Scientist: The target is a cupin type-2 domain-containing protein: MATEPKAVINTADLQLEHWTQGELYESTDKSFGTLLGLAGLGVSYNEVPPGKSGCPFHNHHVEDELFYVIAGTGEYRFGDERHAIKAGDVLGAPAGGPETAHQIINTGTATLIYLGISTMAKTEIVEYPDSGKFLAKTNRDGPKTGRFRHIGRPEGDLDYWDGEPSA

The starting design is a 78-residue minibinder: GKVKLPEGYEVEDEWYYTDDNGEEYMAFLVKSKDGKTFIVLVDVDNYEQGRTRNVTESDLVEVDPDNDSLFNRLLRRQ

Folding the sequences together gives this model.
């Protein structure tokens, strides 16, 4: 911890990253909670172009998430529901099973801009109901590289005793 | 992950870098056709997820590898 956090940041001053993945995922965004000195909350600023999403449909077992729509329109998938969204809307994504899975989709014609805010868990399970996979990970202290992180499917489950000595 | 660079630039090297705030990146060493050297940082989660970082010239930070303290700090990534 070598730099002092800023008490106030204008999102126009953030150094955003533009990224793409396949045909449906694209965002220009920045996580900036650490610049504000936050340890318990993650904060991101996100600009998503028409027809795209910043993430797959997913649910967190531990972390709560919420989103605030700054500009544009789109659709919010939540569980089995689909909600039209617009500037000023606050979107909830509480921790839970697949019934809390969510995804923001820019179904409009202008850039969709929103803040993402989350709690910060040391250990997390994320499920992706559209693809049937899960992510297990730790966010322990120390470098993110080399931490426990595994993406798998339930079909790959093993017997509890598989490979154990004298079992 | 990948970087998509503007015309006239190419990746020479990459390594993991952790800044003074503990934020982790994949650092890319980039060379231009006229021999200038640059660094671009990509969020480590974006890199590990295989996302393509689309880089513009404004994202490139020019460094002097012979005498730039920023370049030396980035090379000490652990």
């Amino acid at each position: 911890m070598a730099t002092e956090p800023k008490a106030v940041i204008n999102t126009a001053d953030l150094q955003l990253e533009h990224w793409t993945q396949g045909e449906l995922y694209e965002s220009t965004d920045k996580s900036f909670g650490t610049l504000l000195g936050l340890a318990g909350l993650g904060v991101s600023y996100n600009e998503v172009p028409p027809g795209k999403s910043g993430c797959p449909f997913h649910n967190h077992h531990v972390e709560d998430e919420l989103f605030y729509v700054i500009a544009g329109t789109g659709e919010y998938r939540f569980g089995d529901e689909r909600h039209a969204i617009k500037a000023g809307d606050v979107l909830g994504a509480p921790a839970g099973g697949p019934e809390t899975a969510h995804q923001i989709i820019n179904t409009g014609t202008a850039t969709l801009i929103y803040l993402g805010i989350s709690t910060m868990a040391k250990t997390e399970i994320v499920e992706y109901p559209d693809s049937g996979k899960f992510l297990a990970k730790t966010n322990r202290d120390g470098p993110k590289t080399g931490r426990f992180r595994h993406i798998g499917r339930p079909e790959g489950d093993l017997d509890y005793w598989d490979g154990e000595p004298s079992a | 992950g990948k970087v998509k660079l503007p015309e006239g630039y190419e990746v020479e090297d990459e390594w993991y870098y952790t800044d003074d705030n503990g934020e982790e990146y994949m650092a890319f060493l980039v060379k231009s056709k006229d021999g200038k050297t640059f660094i671009v940082l990509v969020d480590v989660d974006n890199y590990e997820q295989g996302r393509t970082r689309n880089v513009t010239e404004s994202d490139l930070v020019e460094v002097d590898p012979d005498n730039d303290s920023l370049f030396n700090r980035l090379l000490r990534r652990q």

Where do they meet?

Colleague: The binder's T52 and N54 pair backbones with T20 and H18 on a target strand. The site also includes the target's N-terminus, helical T34 and the loop around K144. All structures and outcomes here are computed, not measured.

Scientist: If the binder carried R51→T, would it beat the parent sequence in predicted binding?

Colleague: Probably not; it would fall short. Both side chains rest against the target's W19 from this loop, so the contacts don't explain the loss.

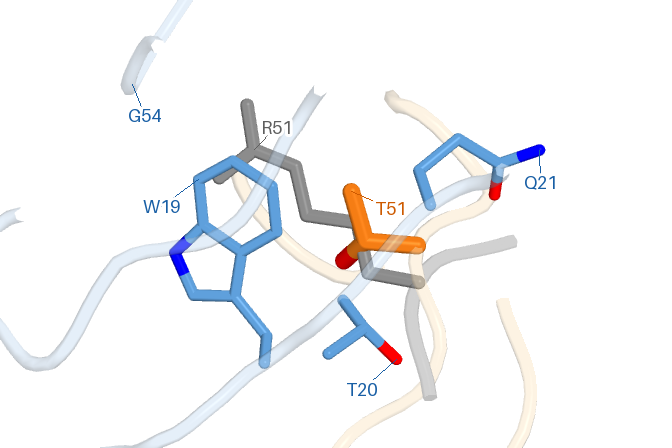
R51→T beside target W19, T20, Q21 and G54, with the old side chain gray, the new one orange and the target's residues blue. Only one of the repeated predictions is pictured each time, with dashes for its possible hydrogen bonds; the discussion ignores those that don't recur across predictions.

Scientist: Before I order R51→E + T52→I, is it expected to hurt binding?

Colleague: Yes, predicted binding suffers badly. E51 still meets target W19 and I52 keeps the strand pairing with target T20, but the binder's N46 loses its hydrogen bond to target E17. The charge reversal may contribute, though neither mutation is isolated.

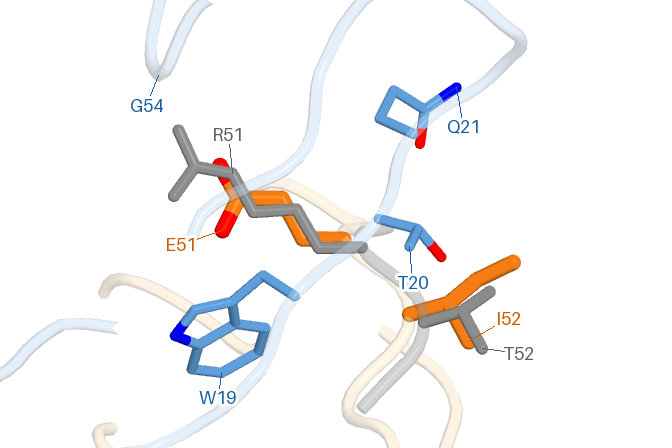
R51→E + T52→I near target W19, T20, Q21 and G54.

Scientist: What is the expected outcome of D20→Y?

Colleague: Probably diminished binding. Either loop residue only grazes the target's N-terminus. Elsewhere, binder Y16, V44 and D45 lose contacts with target K144 and T145, so the harm may be indirect.

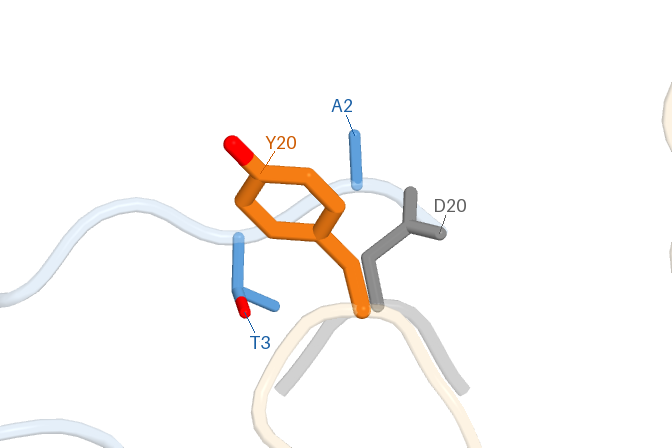
D20→Y near target A2 and T3.

Scientist: Would N54→I be predicted to outdo the parent sequence?

Colleague: Most likely, yes. Isoleucine keeps the backbone bond and packing with target H18 and adds packing against T20. Its branched, nonpolar side chain suits a strand and may outweigh the loss of binder R53's salt bridge to target E17. This becomes the parent sequence.

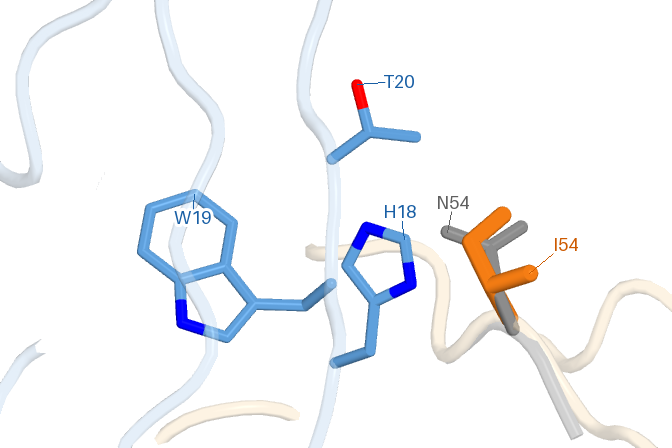
N54→I beside target H18, W19 and T20.

Scientist: Does the next step, D43→N, hurt modelled binding?

Colleague: No, it's predicted to be essentially neutral. This loop residue bonds to target E17 through its backbone, which asparagine does too. The parent sequence keeps D43.

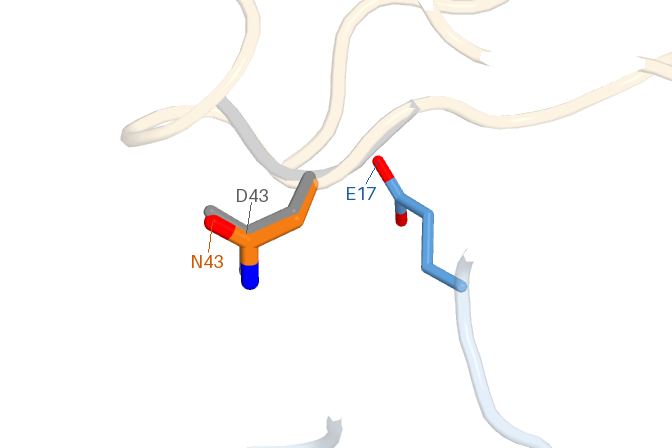
D43→N beside target E17.

Scientist: What should I expect from E23→F + N46→D?

Colleague: Much weaker predicted binding. Phenylalanine still lies against target T34 but cannot make glutamate's hydrogen bond to it. In the binder's first helix, D46 replaces a hydrogen bond to target E17 with a nearby like charge. Either change could be costly.

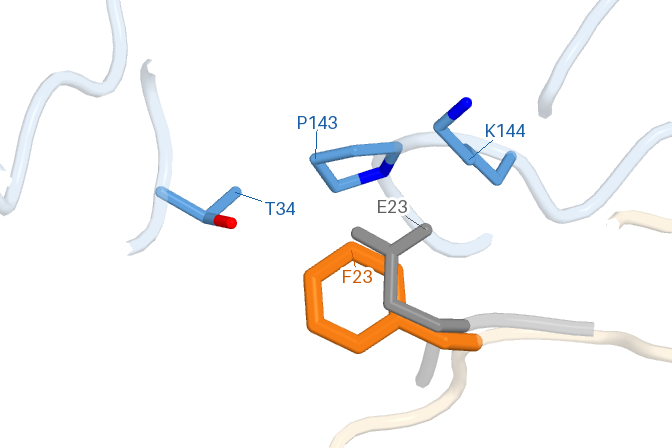
E23→F near target T34, P143 and K144, with the old binder laid onto the new pose.

Scientist: Would an E24→F + N46→D variant be predicted to bind better than the parent sequence?

Colleague: Probably not; it's expected to do worse. On its binder strand, F24 still touches target K144 but loses glutamate's bond to that backbone and its contact with P143. D46 again faces target E17, and the binder shifts. Repulsion is a plausible factor in both steps.

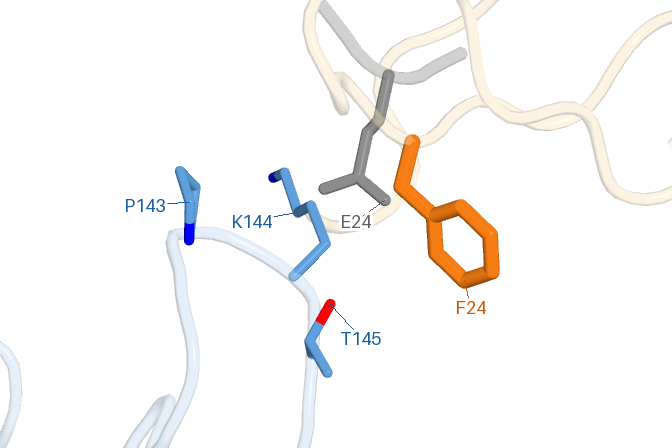
E24→F near target P143, K144 and T145.

Scientist: Is there any harm in E24→R + R51→W?

Colleague: Yes, modelled binding suffers. Tryptophan extends the contact from target W19 to T20, Q21, Y25 and G54. But R24 gives up target P143 and K144 and approaches the positively charged R147, while binder contacts with the target's N-terminus disappear. A broader local contact doesn't guarantee a better design.

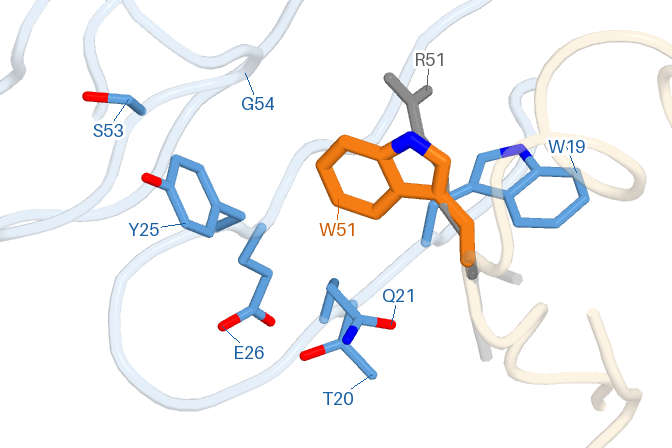
R51→W among target W19, T20, Q21, Y25 and G54.

Scientist: What is the prediction for V42→A + N46→K?

Colleague: Probably improved binding. Strand residue V42 only brushed target E17, whereas alanine nestles against W19. K46 trades the hydrogen bond to target E17 for packing on W19 and a salt bridge with D29, suiting lysine's long hydrocarbon stem and charged tip. Binder E24 and E48 also gain salt bridges to target R147, and binder R51 bonds to target G54's backbone. Both mutations carry forward, with the credit undivided.

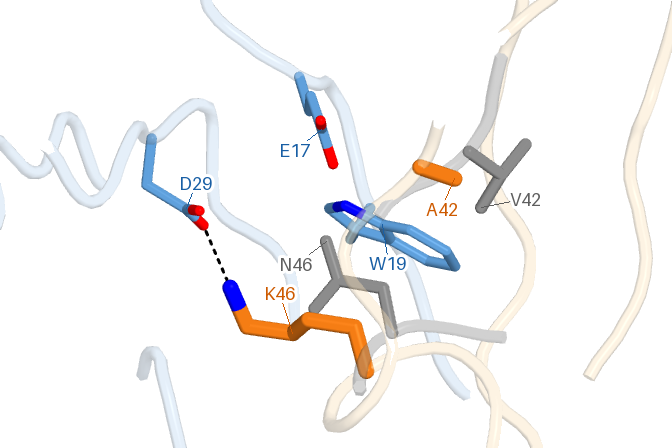
V42→A + N46→K beside target E17, W19 and D29.

Scientist: Would A42→G + Q49→L be expected to beat that parent sequence?

Colleague: Probably not; it would trail. Glycine lacks the methyl group that met target W19, and the bonds to target R147 and G54 vanish. Helix position 49 only skims target R149 either way, so I suspect the glycine, without proof.

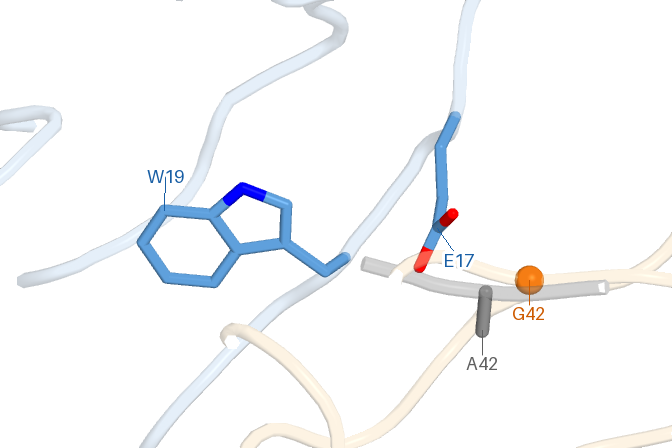
A42→G near target E17 and W19.

Scientist: Before I order E48→L + L74→I, would predicted binding suffer?

Colleague: No, it's expected to stay level. Leucine loses this helix position's salt bridge to target R147 and backbone bond to R149, while position 74 has no lasting contact either way. Renewed packing on target K144 and T145 may compensate. Neither mutation is kept.

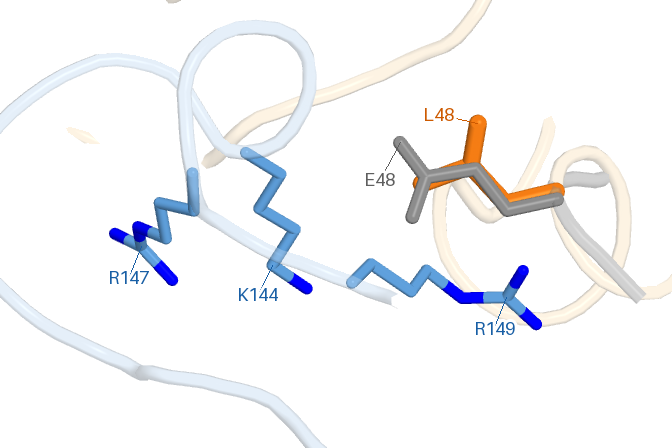
E48→L near target K144, R147 and R149.

Scientist: What is the computed outcome of K46→N + I54→N?

Colleague: Probably diminished binding. Both positions revert. N46 regains target E17 but gives up W19 and D29, and binder A42 loses W19 too. N54 hydrogen-bonds to target T20 instead of packing against it, which fits the earlier preference for isoleucine.

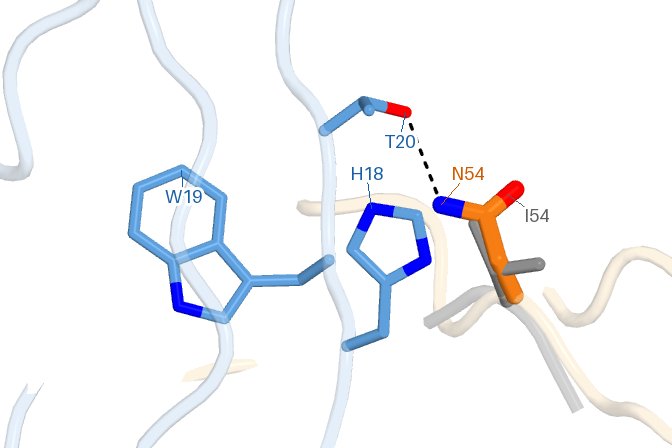
I54→N beside target H18, W19 and T20.

Scientist: Would A42→D + R51→K come out ahead of the parent sequence?

Colleague: Probably not; it's predicted to fall behind. D42 loses target W19 and puts negative charge near E17. K51 keeps its charge and contact with target W19 but lacks arginine's bond to G54. The binder also shifts, and the two effects can't be separated.

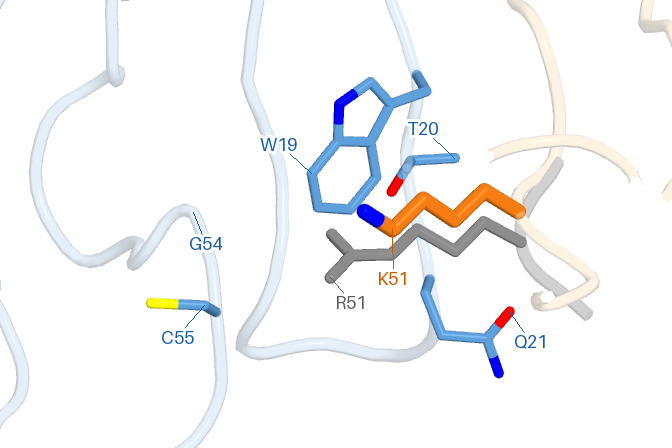
R51→K near target W19, T20, Q21 and G54.

Scientist: Is D19→E + E24→R expected to hurt binding?

Colleague: No, the prediction is about even, so the parent sequence stays. Strand position 19 goes from no stable contact to grazing target A2 and T3. R24 loses target P143 and the salt bridge to R147, suggesting those contacts are dispensable here.

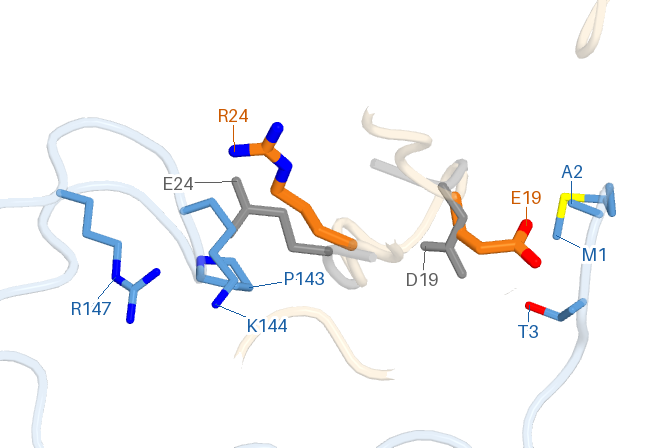
D19→E + E24→R near target A2, T3, P143 and R147.

Scientist: What do you expect from N21→L + V40→L?

Colleague: Improved binding is predicted. Loop residue N21 hardly reached target T3, but leucine settles against A2, T3, E4, P5 and L35, plausibly burying nonpolar surface. Strand position 40 makes no consistent target contact, though binder Y47 now meets target W19 and binder L74 meets target M1. L40 could act indirectly, so the credit stays with the pair, and both carry forward.

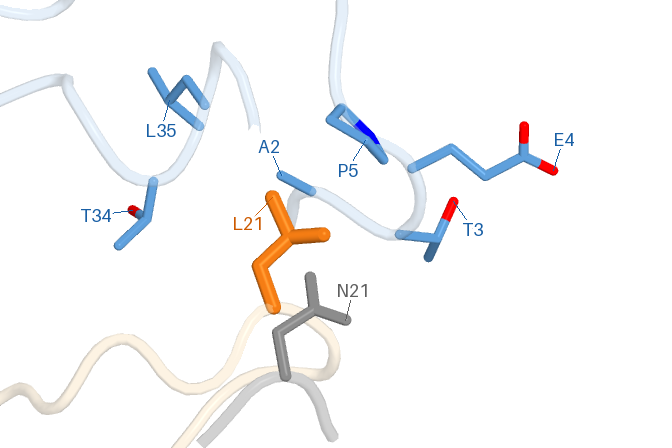
N21→L among target A2, T3, E4, P5 and L35.

Scientist: Would L70→E be predicted to bind better than this parent sequence?

Colleague: Probably not; they'd be even. Leucine in the binder's second helix only brushes target M1, so little seems lost when glutamate makes no contact. L70 stays.

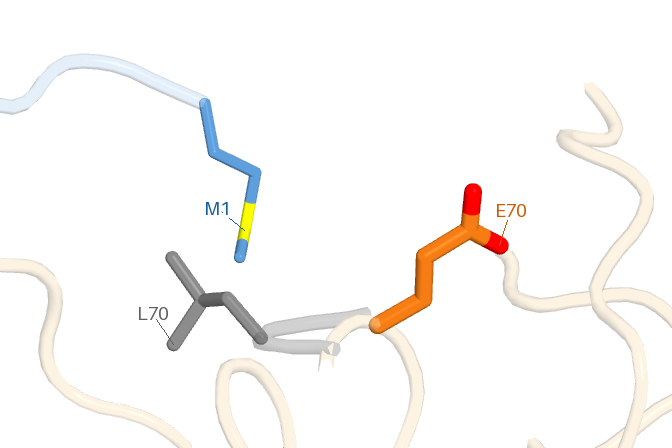
L70→E near target M1.

Scientist: Before I order D45→E, does it cost any modelled binding?

Colleague: No, it's predicted to be neutral and isn't kept. Aspartate in the first helix scarcely reaches target R149, while the longer glutamate forms salt bridges with K137 and R149. Giving up water and flexibility may cancel that attraction.

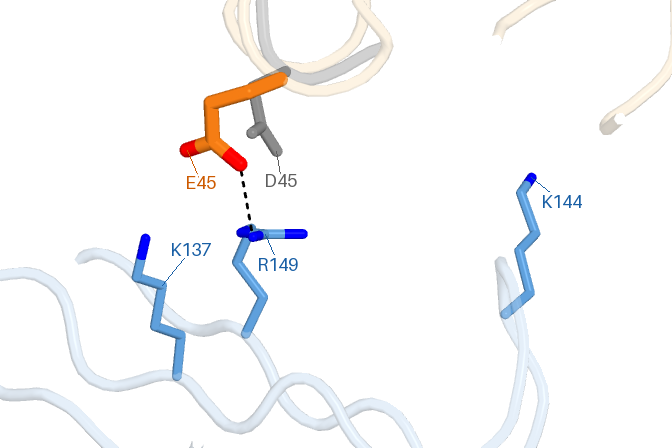
D45→E near target K137, K144 and R149.

Scientist: Which design is best overall?

Colleague: The one with N21→L + V40→L + V42→A + N46→K + N54→I. It is predicted to bind far better than the start, with a confidently modelled interface.

Its sequence is: GKVKLPEGYEVEDEWYYTDDLGEEYMAFLVKSKDGKTFILLADVDKYEQGRTRIVTESDLVEVDPDNDSLFNRLLRRQ

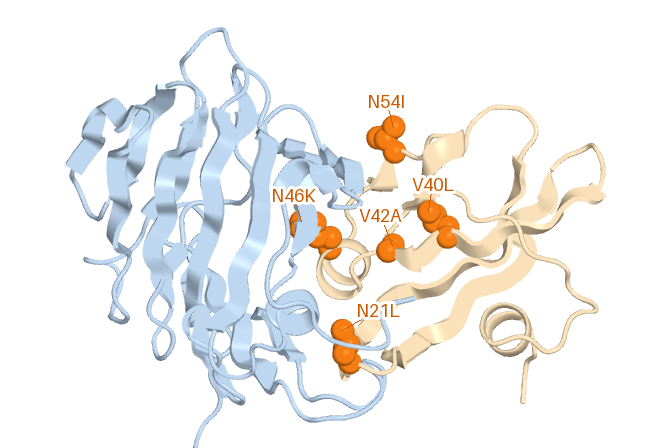
The final complex, with the target pale blue, the binder pale orange and side chains that differ from the start as orange spheres.

Scientist: So what does this target want from a binder?

Colleague: The predictions favor strand pairing from binder positions 52 and 54 to target T20 and H18, with nonpolar isoleucine at 54. Around target W19, they favor a small alanine at 42, a lysine at 46 that also reaches target D29, and arginine at 51. They also favor leucine at 21 against the target's N-terminus and L35, and a hydrogen-bonding glutamate at 23 for target T34. Of these side chains, only 51 and 54 are compared through single mutations.

The predictions argue against acidic residues at binder 42 or 46 near target E17, glycine at 42, tyrosine at 20, and replacing R51. Salt bridges to target K137, R147 and R149 appear optional.